Biochemist: The target is antibiotic biosynthesis monooxygenase from Mycobacterium, with this sequence: MPVTVILELKLKPESVPAAREVMGRALQVTRAFDGNLRTDVLVDEDDEAHWIIYELWDTVEHDEAYRAFRAGEGKLTELPPLLAAPPVKTRYITSDI

The starting design is an antibody Fv: VH: QVQLVQSGGGLVKPGGSLRLSCAASGFSISRSWMSWIRQAPGKGLEWVSDIYLYNDETEYADFVKGRLTISRDNVKNSMYLHMNSLRVEDTAVYYCARLYFPKIVWGQGTLVTVSA VL: EIVMTQSPGTLSLSPGETATLSCRASQMDPKGYVAWYQQRRGQAPRLLIYGASLRATDTPDRFRGSGSGTDFILTISRLEPEDFAVYYCQYGQRGGTTFGQGTKLEIK

This is the structural model for those sequences.
């Protein structure tokens, strides 16, 4: 069953240009990772330092394998210094409503 | 156990047609970014066509000029390359591939020979 | 449209030596990705390196990818007999994929 992941990023305002570069490179790998169906960067129209990364994964197992990659070999060491707050990750299932 | 098994190649005359088949196991082909890639004898790899996961949109290399089309059959878990108006320069081994990291899967290749 | 240019066309070395293969992209696109493939004679291509520098599953640690922007390098240390093959760099993205023309690594 596909799952949706919402990753909320709150950037330091002065770090927005650097974050564009770091996340641009990172998401190239994300979009080509096994089970990634879609990945979009959504920028809050009232706050350019507030981003939502929308991710659609084929299964929970694919999401978990990707997170394990980012905890290990794929760790994004350049991202934490650019953040004003810890990232917030939430996973959703699609409703039949 | 992800696997791609190909069939359907052979010898055809210029102007002829063939359909190449690529059967998938260990994953659903309807949810995969799938490609056709070819390799002429003694030459390098050349991208031919893609099918996208979300809406089955297809993309083709310019050199196919509407002569080659890619399609998917989700019930049979198979992908096809429909080849029409074949030319001698279309002679190649044709691979189907699943292009997702960390594990790319290639079919074994199917030879298409276009010769008078 | 991205063009990938590989050099050299052919590289002649002996087992135990180090091979350095180059690939240059005509432009940088942040939504594309770079990968390296090995193809032994009579076989389908095999992924070695993705994301410019990450080793694929089962890629020996003597294979190292590096580079950024438009310039990418594949280094193969302590060459083994099975490493003598053709190597392709790839620029991949949604809506198309481009391969370099290949570098043949042959035994001297």
């Amino acid at each position: 069953m596909p799952v949706t992941v919402i990753l909320e990023l709150k950037l330091k305002p002065e770090s927005v240009p650097a974050a564009r570069e770091v996340m641009g490179r990172a998401l190239q790998v994300t979009r080509a990772f096994d089970g990634n169906l879609r990945t979009d960067v959504l920028v809050d129209e009232d706050d350019e330092a507030h981003w939502i990364i929308y991710e659609l994964w084929d299964t929970v197992e694919h999401d978990e394998a990707y997170r394990a990659f980012r905890a290990g070999e794929g760790k994004l060491t350049e991202l934490p210094p650019l953040l004003a707050a810890p990232p917030v990750k939430t996973r959703y299932i699609t409703s039949d409503i | 156990q992800v696997q791609l098994v190909q069939s359907g190649g052979g010898l055809v005359k210029p102007g002829g047609s063939l359909r190449l088949s690529c059967a998938a196991s260990g994953f659903s082909i309807s949810r995969s970014w799938m490609s056709w890639i070819r390799q002429a004898p003694g030459k390098g790899l050349e991208w031919v066509s893609d099918i996208y996961l979300y809406n089955d949109e297809t993309e083709y290399a310019d050199f196919v000029k509407g002569r080659l089309t890619i399609s998917r059959d989700n019930v049979k878990n198979s992908m096809y390359l429909h080849m029409n108006s074949l030319r001698v320069e279309d002679t190649a081994v044709y691979y189907c591939a699943r292009l997702y990291f960390p594990k790319i899967v290639w079919g074994q290749g199917t030879l298409v020979t276009v010769s008078a | 449209e991205i063009v990938m240019t590989q050099s050299p066309g052919t590289l002649s070395l002996s087992p135990g030596e180090t091979a350095t293969l180059s690939c240059r992209a005509s432009q940088m696109d942040p939504k594309g990705y770079v990968a390296w493939y090995q193809q032994r004679r009579g076989q389908a291509p095999r992924l070695l390196i993705y994301g410019a520098s990450l080793r694929a599953t089962d890629t020996p640690d003597r294979f190292r990818g590096s580079g950024s922007g438009t310039d990418f390098i594949l280094t193969i240390s302590r060459l083994e007999p099975e490493d003598f093959a053709v190597y392709y760099c790839q620029y991949g993205q949604r809506g198309g994929t481009t391969f370099g023309q290949g570098t043949k690594l042959e035994i001297k």

How does it sit on the target?

Structural biologist: It has no placement that can be trusted. Every structure and change in binding we discuss is a computed prediction, not a measurement. Residues are numbered sequentially along each chain, and each mutant is compared with the reference, meaning the best design so far.

Biochemist: How does heavy P102H fare against the starting design?

Structural biologist: It is predicted to fare worse. Histidine replaces a rigid proline in CDR-H3, but neither version docks convincingly, so contacts cannot explain the loss. The starting design remains the reference.

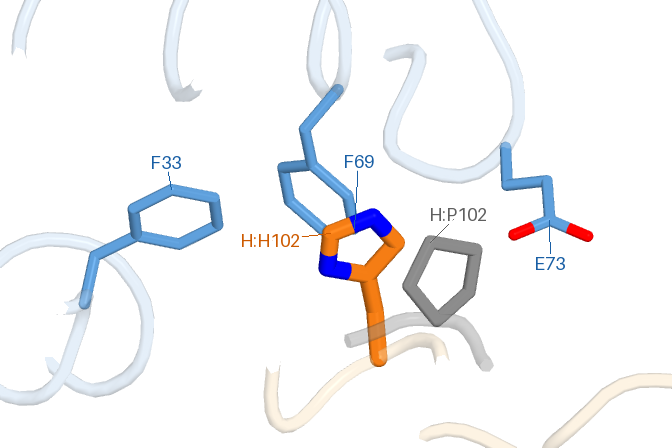
Heavy P102H near target F33, F69 and E73, with the old binder laid onto the new pose, the old side chain gray, the new one orange and target residues blue. Dashes in these pictures mark polar contacts in a single prediction; only those that persist from model to model count as bonds in the text.

Biochemist: Does heavy P102A leave binding intact?

Structural biologist: No, it impairs predicted binding, and the placement stays uncertain. Since both a large and a small replacement lose ground, proline may help by restricting the loop's backbone. It stays.

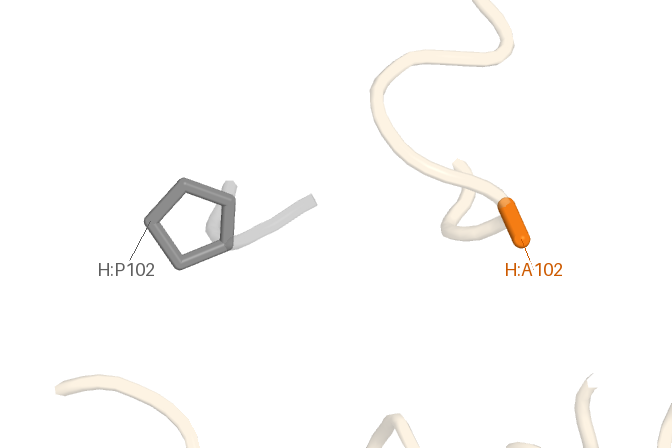
Heavy P102A, with the old binder laid onto the new pose and no target residue near enough to draw.

Biochemist: What is the expected outcome of light Y50F?

Structural biologist: Probably unchanged binding. This framework residue loses its hydroxyl and keeps its ring. The mutant does settle into a defined pose, with light F50 against hydrophobic target V29 and F69, but the reference offers no reliable contacts for comparison. The mutation is not kept.

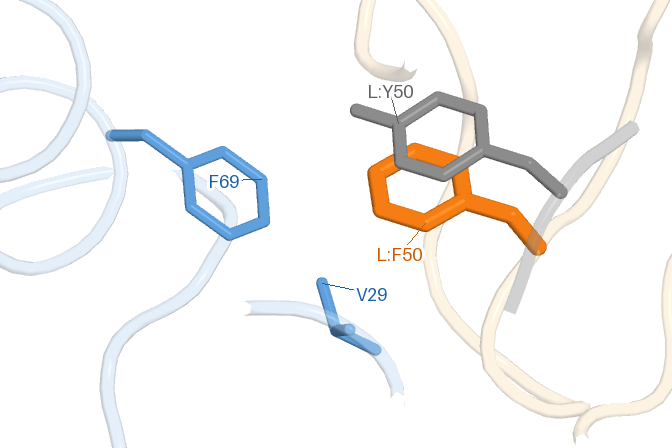
Light Y50F with target V29 and F69.

Biochemist: In what direction, if any, would heavy Y100A move binding?

Structural biologist: Sharply upward, in the prediction. Where the tyrosine version has no dependable placement, this one docks with the CDR-H3 alanine against target D34. My inference is that the bulky ring keeps CDR-H3 from approaching that target loop, whereas a methyl group fits. This mutant becomes the reference.

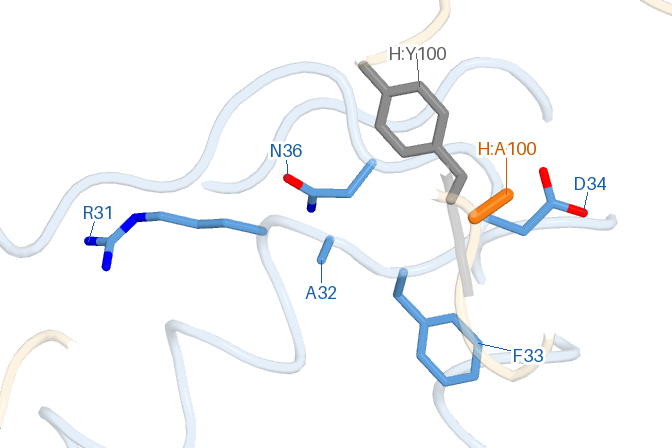
Heavy Y100A with target R31, A32, F33, D34 and N36.

Biochemist: How does light Y33R fare against that new reference?

Structural biologist: It is predicted to fare far worse. The CDR-L1 tyrosine rests against target Q28, and with arginine the complex no longer has a clear arrangement. A flat aromatic ring may provide support that a flexible, charged chain cannot. Tyrosine stays.

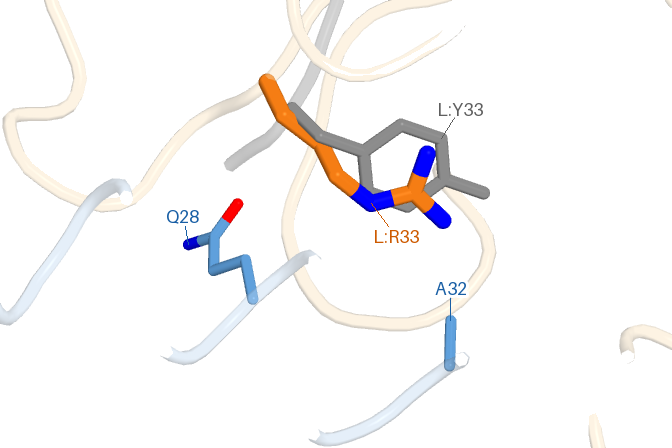
Light Y33R with target Q28 and A32.

Biochemist: Does heavy L53K leave binding intact?

Structural biologist: Yes, and it improves predicted binding. In CDR-H2, leucine contacts only target L37. Lysine keeps that contact, also lies against target N36, and hydrogen-bonds to the backbone of target R31 and N36. Its hydrocarbon stem seems to stand in for leucine, while its amino group can donate hydrogen bonds to backbone carbonyls. The mutation is carried forward.

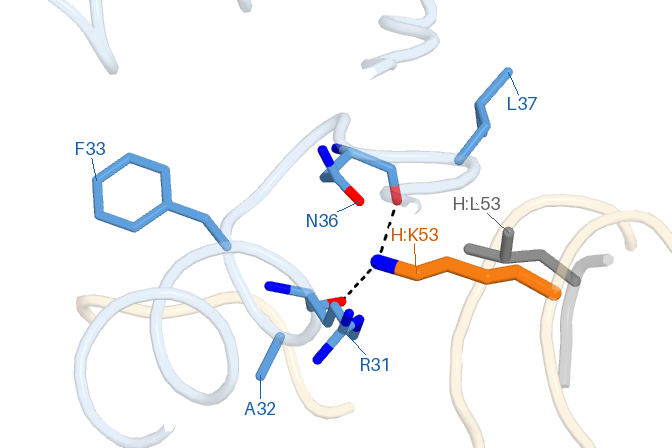
Heavy L53K with target R31, N36, L37 and their neighbours.

Biochemist: What outcome is expected for light Y50S?

Structural biologist: Probably greatly diminished binding. Tyrosine covers target V29 and F69, while serine makes no lasting contact. Elsewhere, heavy F101 picks up target F69, and heavy W33 loses target R31. Given that phenylalanine is tolerated in the starting design, the ring probably matters more here than the hydroxyl. The reference keeps tyrosine.

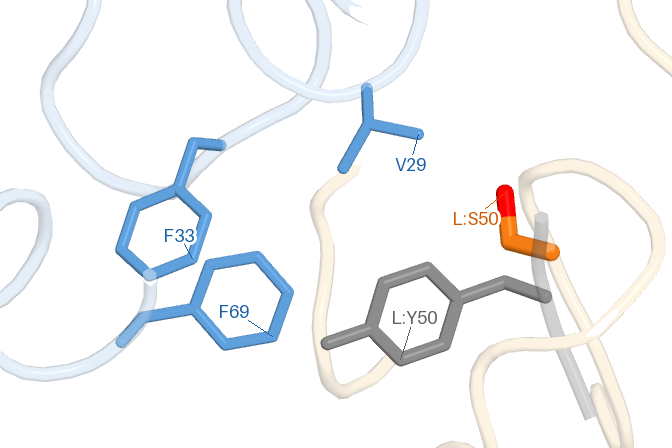
Light Y50S with target V29, F33 and F69.

Biochemist: Which way, if any, would heavy Y54L move binding?

Structural biologist: Upward, as modelled. This CDR-H2 position switches partners on the target's strands: tyrosine contacts target L56, whereas leucine meets target L37. The smaller, branched side chain may fit better beside heavy K53, which touches the same residue, and leucine against leucine is a natural hydrophobic pairing. This is the new reference.

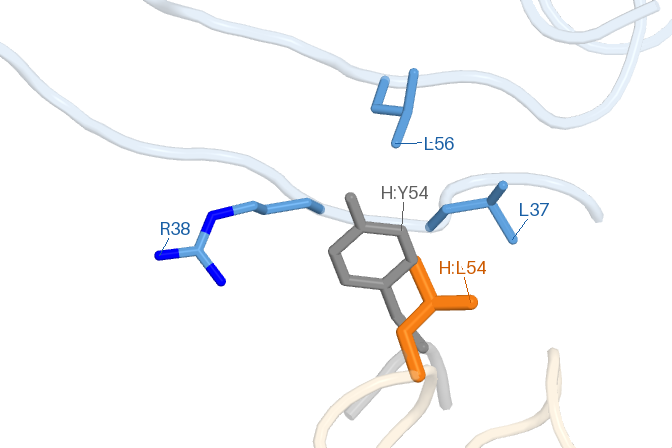
Heavy Y54L with target L37, R38 and L56.

Biochemist: How does heavy F101L compare with the reference?

Structural biologist: It is predicted to fare about equally. Either CDR-H3 residue nestles against target V29, A32 and F33, and forms backbone-to-backbone hydrogen bonds with target A32 and D34. Leucine apparently supplies enough hydrophobic surface, so an aromatic ring seems optional. With nothing gained, phenylalanine stays.

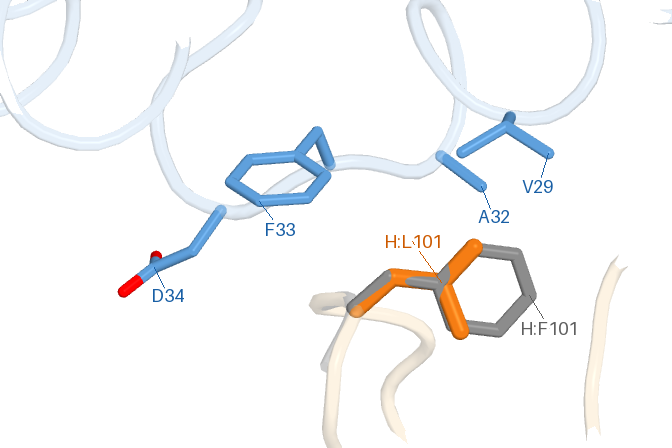
Heavy F101L with target V29, A32, F33 and D34.

Biochemist: Does heavy N55D leave binding intact?

Structural biologist: Yes, predicted binding is essentially untouched. Neither asparagine nor aspartate at this CDR-H2 position holds a persistent contact with the target, which may be why adding a negative charge matters so little. The reference is unchanged.

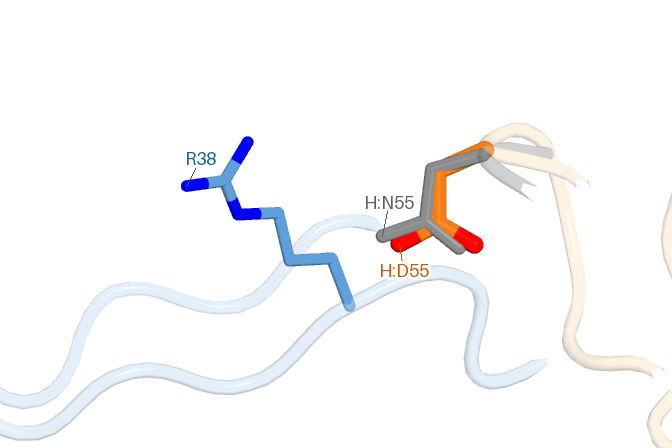
Heavy N55D with target R38.

Biochemist: What is the expected outcome of light P30N?

Structural biologist: Probably improved binding. The CDR-L1 proline only grazes E21, G24 and R25 on a target helix, while asparagine makes a hydrogen bond to target E21. Proline has no hydrogen-bond donor, so the gain plausibly comes from turning a glancing contact into a specific polar one, though a freer backbone could also contribute. The mutation joins the reference.

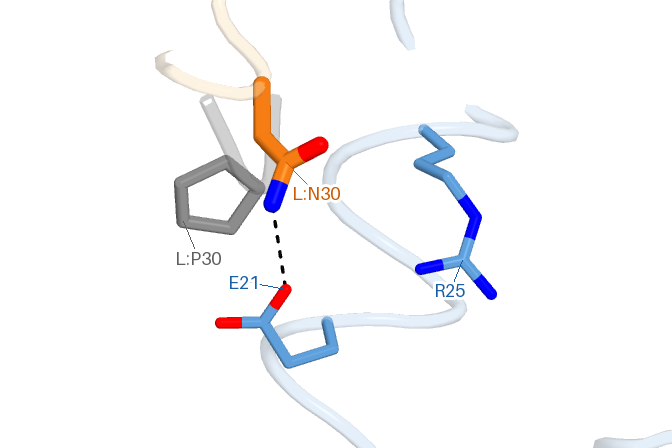
Light P30N with target E21 and R25.

Biochemist: In what direction, if any, would heavy F101N move binding?

Structural biologist: Steeply downward, by prediction. Phenylalanine contacts target V29, A32 and F33 while its backbone bonds to target A32 and D34. With asparagine, the antibody cannot be placed reliably at all. Asparagine is close in size to the tolerated leucine, so the likely problem is a polar amide on a hydrophobic patch. Phenylalanine is retained.

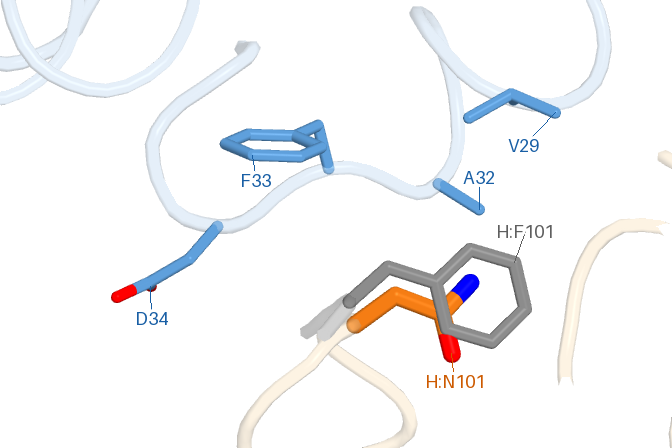
Heavy F101N with target V29, A32, F33 and D34.

Biochemist: How does the heavy A100R mutant fare?

Structural biologist: Far worse, according to the prediction. Alanine sits against target D34, and arginine leaves the docking unresolved. One might expect a salt bridge to that aspartate, but arginine, like the original tyrosine, is probably too large for the space. Opposite charges help only if the side chain fits. Alanine stays.

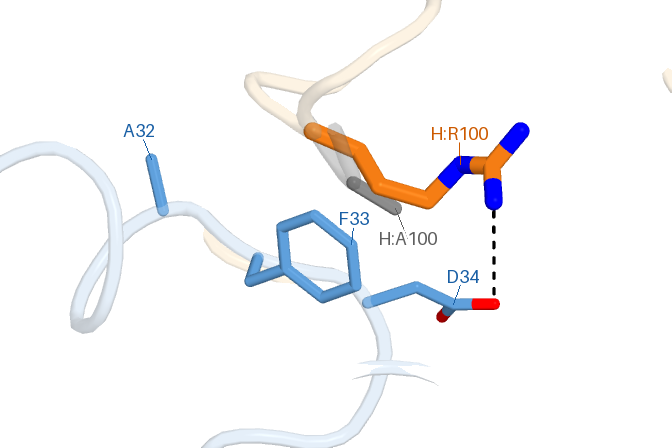
Heavy A100R with target A32, F33 and D34.

Biochemist: Does heavy F101Y leave binding intact?

Structural biologist: No, it is predicted to impair binding. Tyrosine keeps the packing against target V29, A32 and F33 and the backbone bonds to target A32 and D34. Light N30 and K31 even gain backbone hydrogen bonds with target R25 and Q28, respectively, so the contacts don't explain the loss. Perhaps partly burying a hydroxyl is costly, which would agree with the asparagine result. The mutation is dropped.

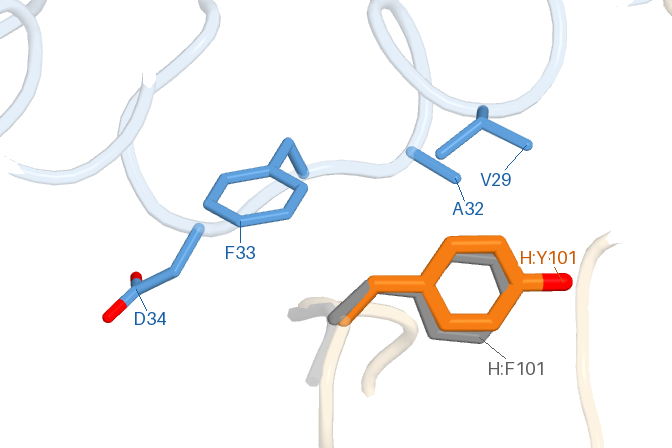
Heavy F101Y with target V29, A32, F33 and D34.

Biochemist: What should we expect from light L54H?

Structural biologist: Probably no change in computed binding. Leucine in CDR-L2 touches target F69, and histidine touches both F69 and E73. Light Y50 also gains contact with target F33, and light R55 a backbone hydrogen bond to target E73. The extra contacts bring no evident benefit, possibly because polar groups must shed water to make them. The reference keeps leucine.

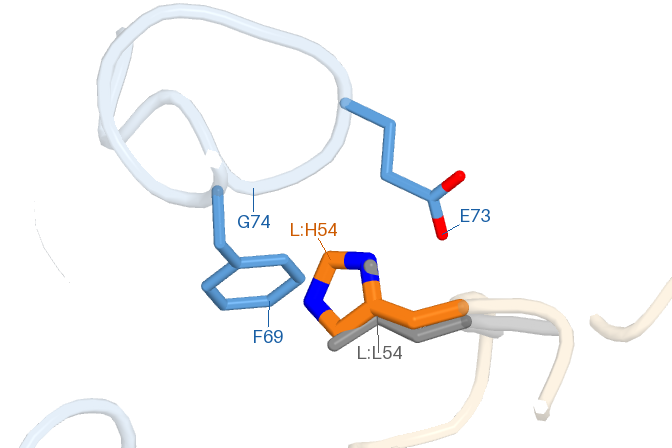
Light L54H with target F69, E73 and G74.

Biochemist: Which way, if any, would heavy A100G move binding?

Structural biologist: Far downward, as predicted. Alanine's contact with target D34 gives way to a faint brush of glycine against target A32, and the antibody shifts. Heavy R31 loses target L37 and D58, and heavy K53 loses its bond to the backbone of target R31. In exchange, heavy S32 hydrogen-bonds to target D34, light N30 makes a backbone hydrogen bond to target R31, and light Y33 meets target A32, but these apparently do not compensate. Alanine stays: its methyl may both fill a small space and steady the loop.

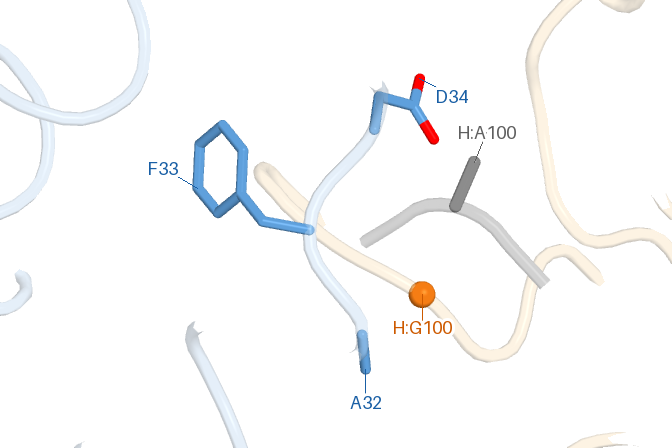
Heavy A100G with target A32, F33 and D34.

Biochemist: Which design is best overall?

Structural biologist: The one carrying heavy L53K, Y54L and Y100A with light P30N. It has a confidently modelled interface and is predicted to bind far better than the start. Its sequence is: VH: QVQLVQSGGGLVKPGGSLRLSCAASGFSISRSWMSWIRQAPGKGLEWVSDIYKLNDETEYADFVKGRLTISRDNVKNSMYLHMNSLRVEDTAVYYCARLAFPKIVWGQGTLVTVSA VL: EIVMTQSPGTLSLSPGETATLSCRASQMDNKGYVAWYQQRRGQAPRLLIYGASLRATDTPDRFRGSGSGTDFILTISRLEPEDFAVYYCQYGQRGGTTFGQGTKLEIK

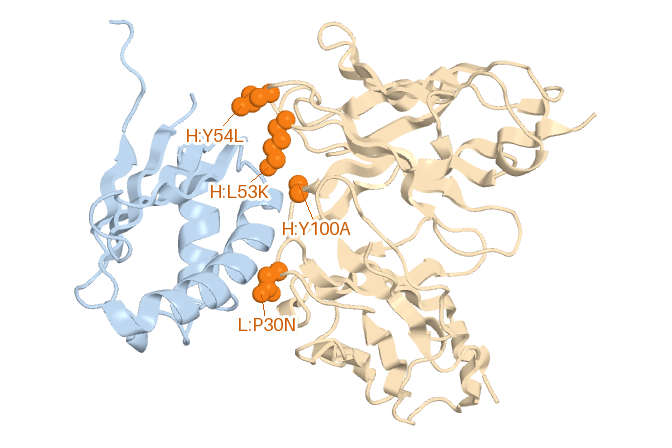
The whole final complex, with the target pale blue, the binder pale orange and the side chains that differ from the start as orange spheres.

Biochemist: So what does this target want from a binder?

Structural biologist: The predictions favor a CDR-H3 that lies close against target A32, F33 and D34. Alanine does best at heavy 100, with tyrosine and arginine apparently too large and glycine too small or flexible. Heavy 101 needs a nonpolar side chain, phenylalanine or leucine. Beside them, heavy R98 forms a salt bridge with target D34 and heavy L99 touches target A32. In CDR-H1, heavy R31 pairs with target D58, and heavy W33 rests on target R31 and A32. No mutant tests these supporting residues.

Around that core, the predictions favor lysine at heavy 53 to reach the target backbone, leucine at heavy 54 against target L37, and a hydrogen-bond donor such as asparagine at light 30 for target E21. They also favor an aromatic ring at light 50 over target V29 and F69, and keeping light Y33 and heavy P102. Heavy 55 and light 54 each tolerate the one substitution tried. The main things to avoid are bulk or glycine at heavy 100, polar groups at heavy 101, a small polar residue at light 50 and arginine at light 33.